The starting design was a 79-residue, four-helix minibinder set against a DUF4890 domain-containing protein from Solitalea koreensis. All structures and binding outcomes here were predicted by computer, not measured.

Target sequence: MLFLFTRVQAQQTIPTAEERSTKLTEWMKTNLHLTAEQVPKVHDINLKYAKKTDDLMLGNHSKEDKMHITKVNNQAKEGELKMVFTEDQFKTYKAKKEEMKKEIQDEMKKQ

Starting binder sequence: SEEEEEEEREKEIMRALLEALNEGDWEKAEYYAGRLVEVLIESGKKEKLIKLIFKFTIVYEPVAKALYKALAKVLQEAQ

The binder's first helix laid K11, M14, R15 and L18 against target M108, and W26 on its second helix met target M57 and K66. On the third, F54, K55, F56, I58 and V59 covered a largely nonpolar surface including target W27, M100 and I104. The fourth ran past target T53 and M57 toward T13, I14 and P15.

## Round 1: N22D and W26R

With N22D and W26R, predicted binding was reduced. Binder N22 had made no steady contact, whereas W26 had rested on target M57 and K66. Arginine replaces a broad aromatic surface with a positive charge near a target lysine, a plausible liability, but the complex was too uncertain to confirm this. The starting design remained the current lead.

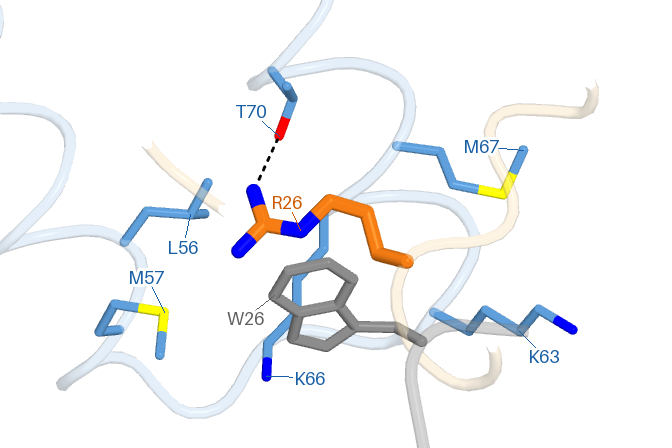
W26R near target M57, K63 and K66, with the old side chain in gray, the new one in orange and target residues in blue. The close-ups each come from a single predicted structure, whose polar contacts are dashed; the text goes by what most predictions agree on, which may be fewer bonds.

## Round 2: K55F and K69M

K55F and K69M made a poorer predicted binder and were dropped. Binder K55 had laid its hydrocarbon stem on target M100 and I104 while forming a salt bridge with E103; K69 had no lasting contact. Phenylalanine cannot pair with a charge, which may have mattered, though no reliable arrangement emerged to inspect.

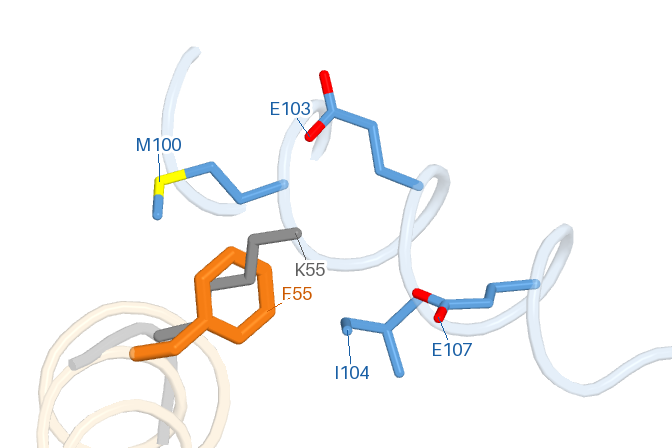
K55F with target M100, E103, I104 and E107.

## Round 3: L18A and P62A

The modelled interaction got weaker with L18A and P62A, and neither was kept. Binder L18, in helix 1, had touched target I104 and M108, while P62, in helix 4, had touched target T70. Both alanines offer less nonpolar surface, but the mutant's placement was unresolved and either could have been responsible.

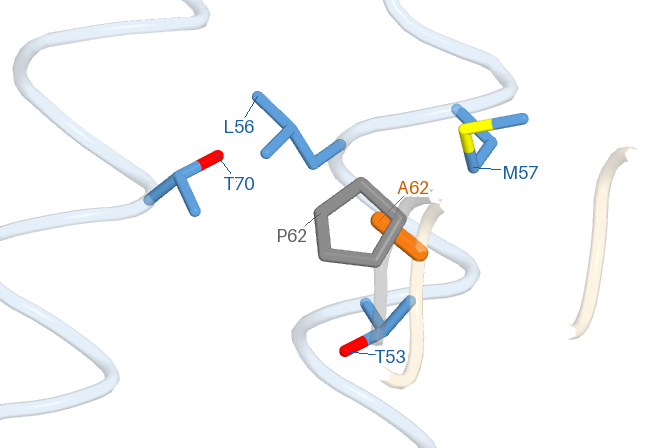
P62A with target T53, L56, M57 and T70.

## Round 4: Y68G and L75H

Y68G and L75H left predicted binding essentially unchanged, so the starting design stayed. In helix 4, Y68 had covered target I14, P15 and R20, whereas glycine only grazed the first two. H75 lost the leucine's contact with target T13. These contacts seemed dispensable at this stage, although binder E61 newly reached target A50 and may have compensated.

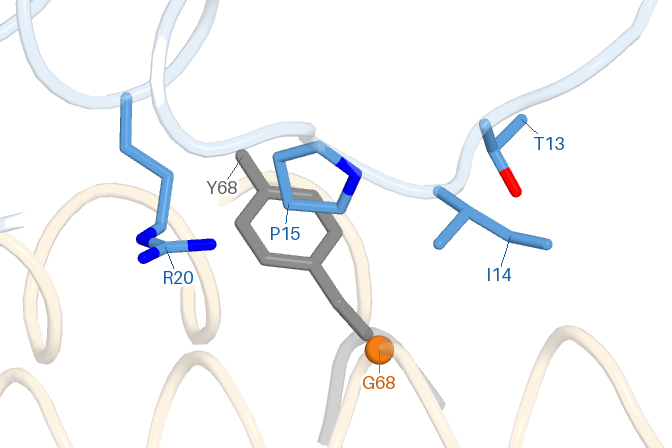
Y68G with target T13, I14, P15 and R20.

## Round 5: V59S and A72M

V59S and A72M were predicted to diminish binding sharply and were discarded. Binder V59 had nestled against target M100 and K101, and A72 against target I14. A small polar serine would cover the methionine poorly, while a long side chain at 72 might crowd its neighbor. With no trustworthy model of the complex, both explanations remained conjecture.

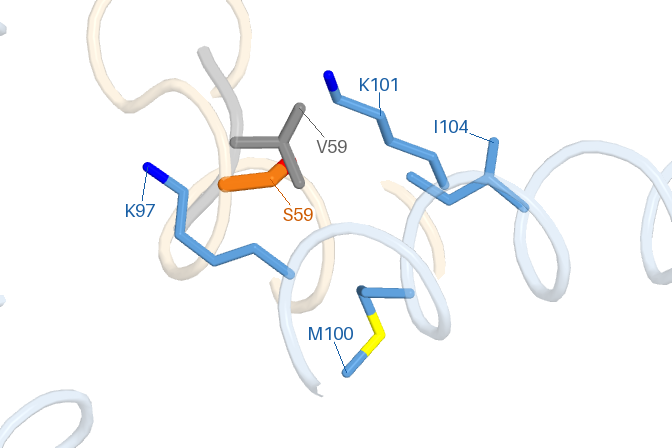
V59S with target K97, M100, K101 and I104.

## Round 6: L52A and K65A

Predicted binding held about level after L52A and K65A, and the current lead stood. Binder L52 had only skimmed target I104 and E107. K65, in helix 4, had touched target T53 and M57 and paired with D54, but also sat near the positive R20. Alanine kept only the M57 contact, so losing an attraction and a repulsion together may have roughly balanced out.

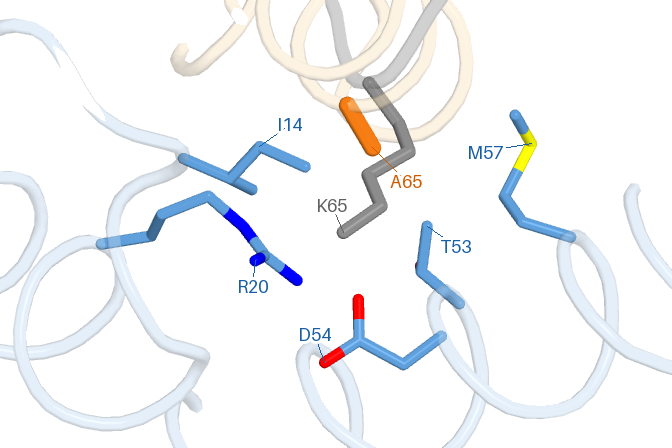
K65A with target I14, R20, T53, D54 and M57.

## Round 7: I50N and K65F

I50N and K65F gave a far better predicted binder, which became the current lead. Binder position 50 made no steady contact before or after. F65 gave up the salt bridge with target D54, escaped the repulsion from R20 and settled against I14, M57 and L58. Since alanine had removed the charge without benefit, filling this hydrophobic patch is the likelier explanation, though I50N was not tested separately.

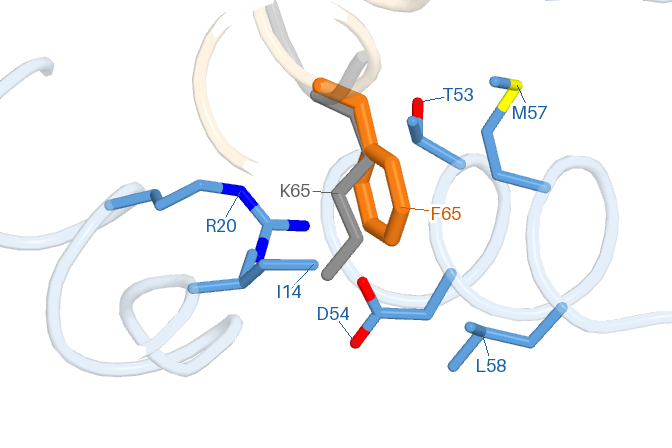
K65F with target I14, R20, T53, D54, M57 and L58.

## Round 8: G24N and L75M

G24N and L75M made little difference to predicted binding and were not adopted. In a binder loop, N24 leaned on target M67, which glycine had hardly reached. M75 touched target Q12 just as leucine did in the current lead. A little extra contact at the loop evidently did not ensure a gain.

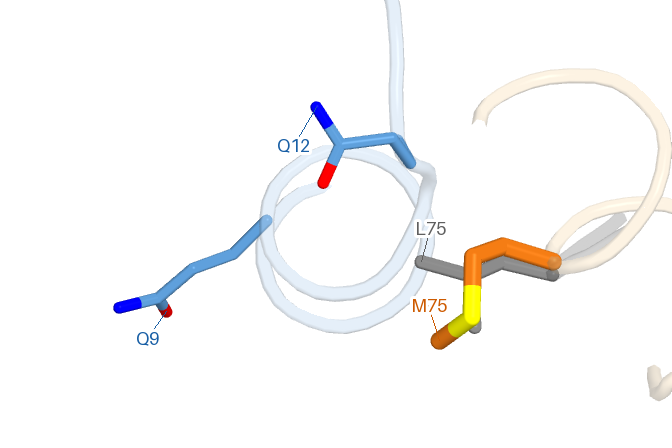
L75M with target Q9 and Q12.

## Round 9: K11E and L21V

After K11E and L21V, the modelled interaction was about as strong as before, and the lead was retained. Binder E11 kept the contact with target M108 and added K109, while V21 lost a faint touch on target M67. Elsewhere, binder E30 paired with target K66. Tolerance of a charge reversal suggests that position 11 contributed mainly through its stem.

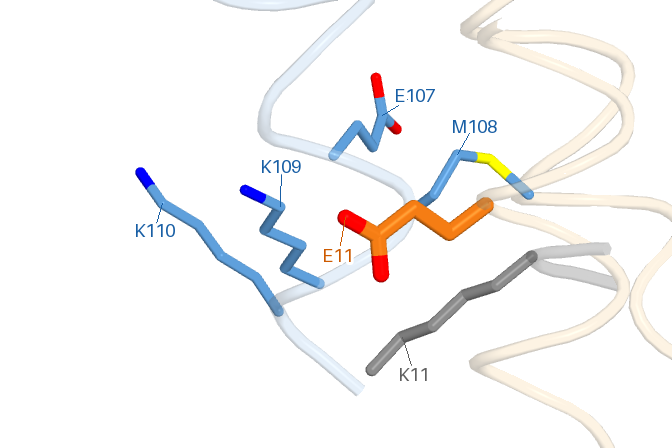
K11E with target E107, M108, K109 and K110.

## Round 10: E10V and K11Q

E10V and K11Q brought no appreciable change in predicted binding and were set aside. Binder V10 lost the glutamate's marginal contact with target M108. Q11 stayed on M108 and also reached target K110, hydrogen bonding to its backbone. A bond to a chain end, which is probably mobile, may be worth little.

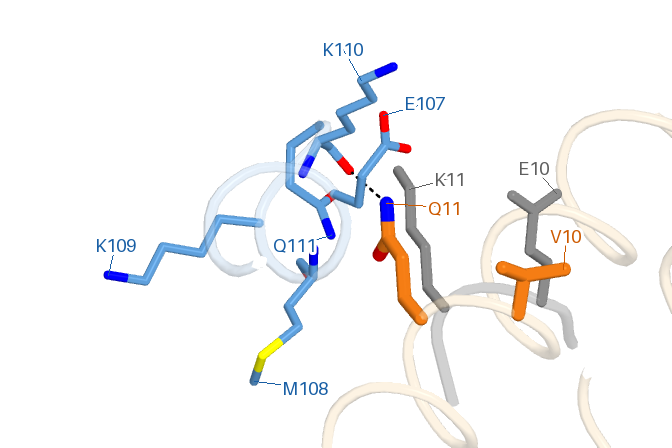
K11Q and E10V with target residues E107 through Q111.

## Round 11: E10Q and V59R

E10Q and V59R reduced predicted binding, leaving the lead in place. Binder position 10 still only brushed target M108. R59, however, lost valine's contact with target M100 and put a positive charge beside K97 and K101. Together with the serine variant, this suggests that position 59 suits a compact nonpolar residue.

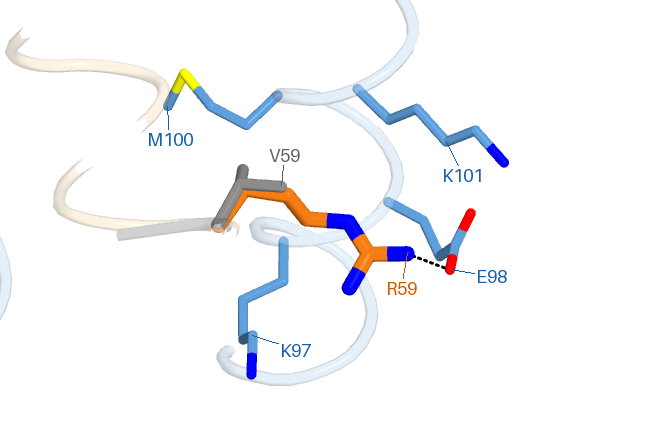
V59R with target K97, E98, M100 and K101.

## Round 12: F56Y and E61Q

The modelled interaction got much weaker with F56Y and E61Q, so both were rejected. Binder Y56 touched target I104 as phenylalanine had. In the current lead, E61 formed a salt bridge with target R20 and both lay against and hydrogen bonded to T53; glutamine preserved only the hydrogen bond. The missing charge is a likely cause, although the new tyrosine hydroxyl could also have been costly.

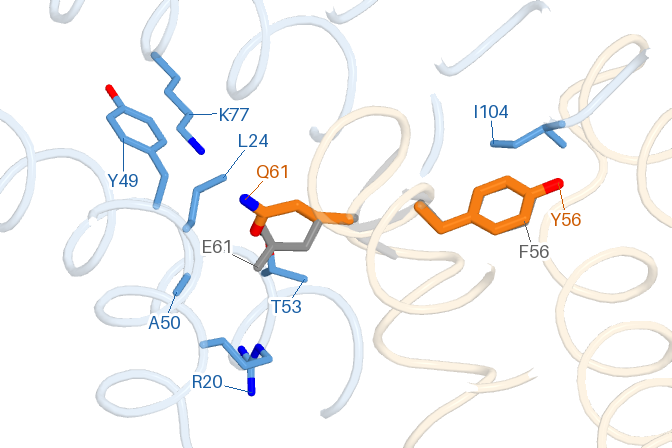
E61Q and F56Y with target residues including R20, T53, K77 and I104.

## Round 13: L40F and A72V

L40F and A72V were predicted to boost binding, and this design became the current lead. Binder position 40, in helix 2, had no steady target contact with either residue. V72 rested on target Q12, T13 and I14, where alanine had only grazed the first two. Binder K46 and L49 also gained target F5, and N50 hydrogen bonded to the backbone of target M1, while E61 lost its hydrogen bond to target T53. Valine's modest extra bulk plausibly improved the fit, but F40 may have helped indirectly.

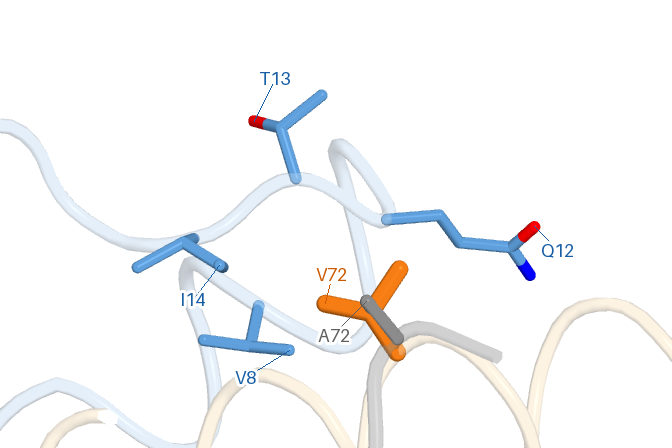
A72V with target V8, Q12, T13 and I14.

## Round 14: K55M and P62D

K55M and P62D yielded a poorer predicted binder and were not carried forward. Binder M55 still lay on target M100, E103 and I104 but lost the salt bridge, although binder K51 picked one up with E103. D62 exchanged proline's snug contact with target M57 and T70 for a hydrogen bond to T70. Either the lysine's charge or the proline's nonpolar ring may have been missed.

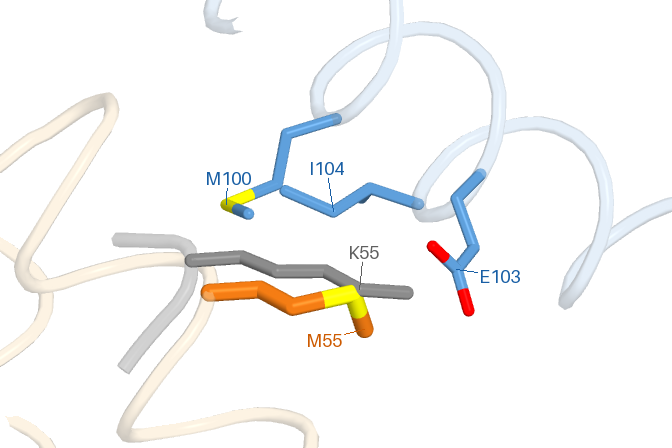
K55M with target M100, E103 and I104.

## Round 15: M14A and L18K

Predicted binding fell with M14A and L18K, and the lead stayed. Binder A14 still touched target M108, but K18 only skirted Q105 and M108, where leucine had sat against I104 and M108. New contacts elsewhere did not make up the difference. As with L18A, losing hydrophobic bulk on this face of helix 1 is a reasonable explanation.

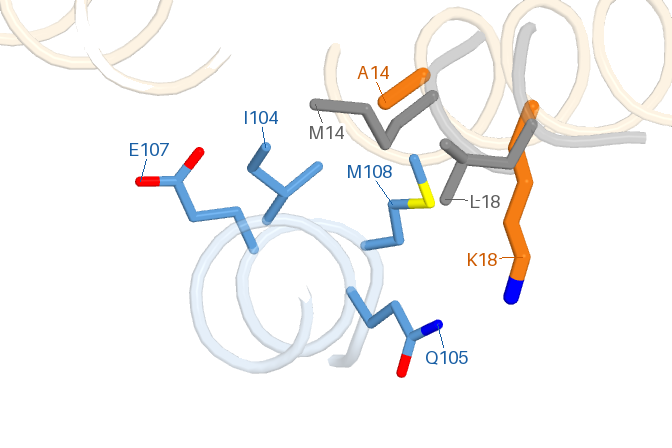
L18K and M14A with target I104, Q105, E107 and M108.

## Round 16: E8K and R15E

E8K and R15E left the modelled interaction much the same and were not kept. Binder K8 lost a glancing contact with target Q111, and E15 lost arginine's contact with target M108. Both helix 1 positions appeared peripheral, since their charges could be reversed together at no evident cost.

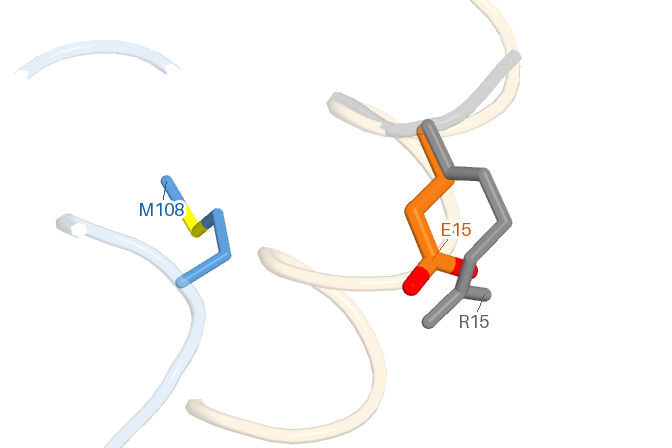
R15E with target M108.

## Round 17: K11Q and N50M

With K11Q and N50M, predicted binding was effectively unchanged, as was the lead. Binder Q11 kept target M108 and K110 but lost Q111 and the backbone hydrogen bond to K110 that lysine made in this lead. M50 traded asparagine's hydrogen bond to target M1 and contact with L2 for contact with M1 and L4, while keeping F5. Neither hydrogen bond seemed essential.

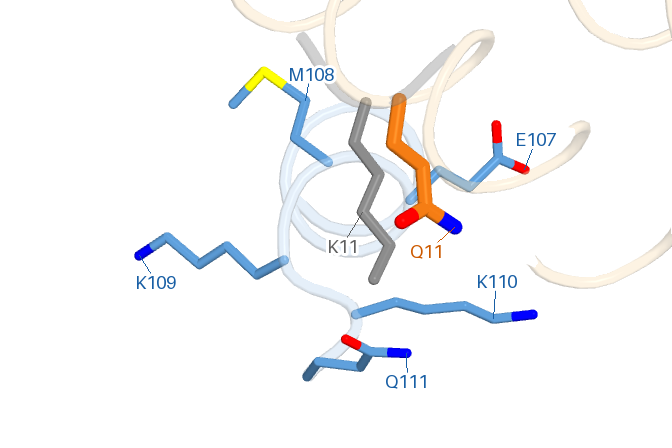
K11Q with target residues E107 through Q111.

## Round 18: K55P and Q79A

K55P and Q79A produced a far poorer predicted binder and were dropped. Binder P55 still touched target M100 and I104 but lost E103, and binder K48 lost its salt bridge with target E107. The terminal A79 gave up only a faint contact with target Q12. Proline lacks both lysine's charge and a backbone amide hydrogen, so it may also have distorted helix 3.

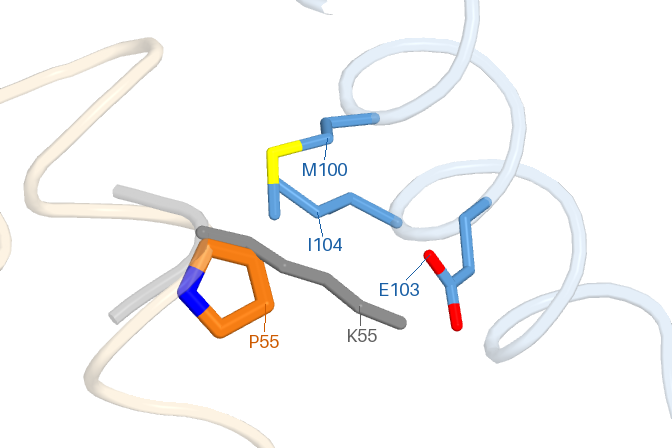
K55P with target M100, E103 and I104.

## What the target wants

The best design came from round 13 and carried L40F, I50N, K65F and A72V. It was a far better predicted binder than the start, with a confidently modelled interface.

Final binder sequence: SEEEEEEEREKEIMRALLEALNEGDWEKAEYYAGRLVEVFIESGKKEKLNKLIFKFTIVYEPVAFALYKALVKVLQEAQ

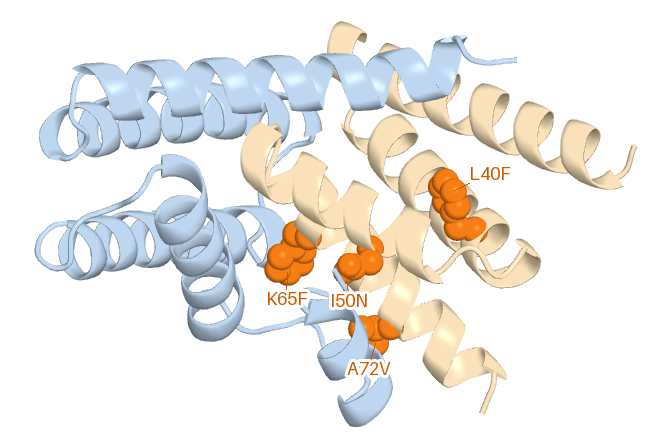
The final complex, with the target in pale blue, the binder in pale orange and side chains that differ from the start as orange spheres.

Mutations always came in pairs, so individual preferences are inferences. The predictions favor a large hydrophobic residue such as phenylalanine at binder position 65, against target I14, M57 and L58, and a compact valine at 72, against target Q12 to I14. They also favor retaining nonpolar L18 and V59 along the target helix bearing M100, I104 and M108, and W26 and P62 near target M57. Binder F54 and I58 covered target W27 but were never varied.

Two charges appear worth keeping: binder K55 opposite target E103, and binder E61 between target R20 and K77. Binder positions 8, 10, 11, 15 and 75 tolerated the changes tried. The predictions argue against positive charge at binder position 59, polar or charged replacements at the main nonpolar contacts, and proline at 55 within helix 3.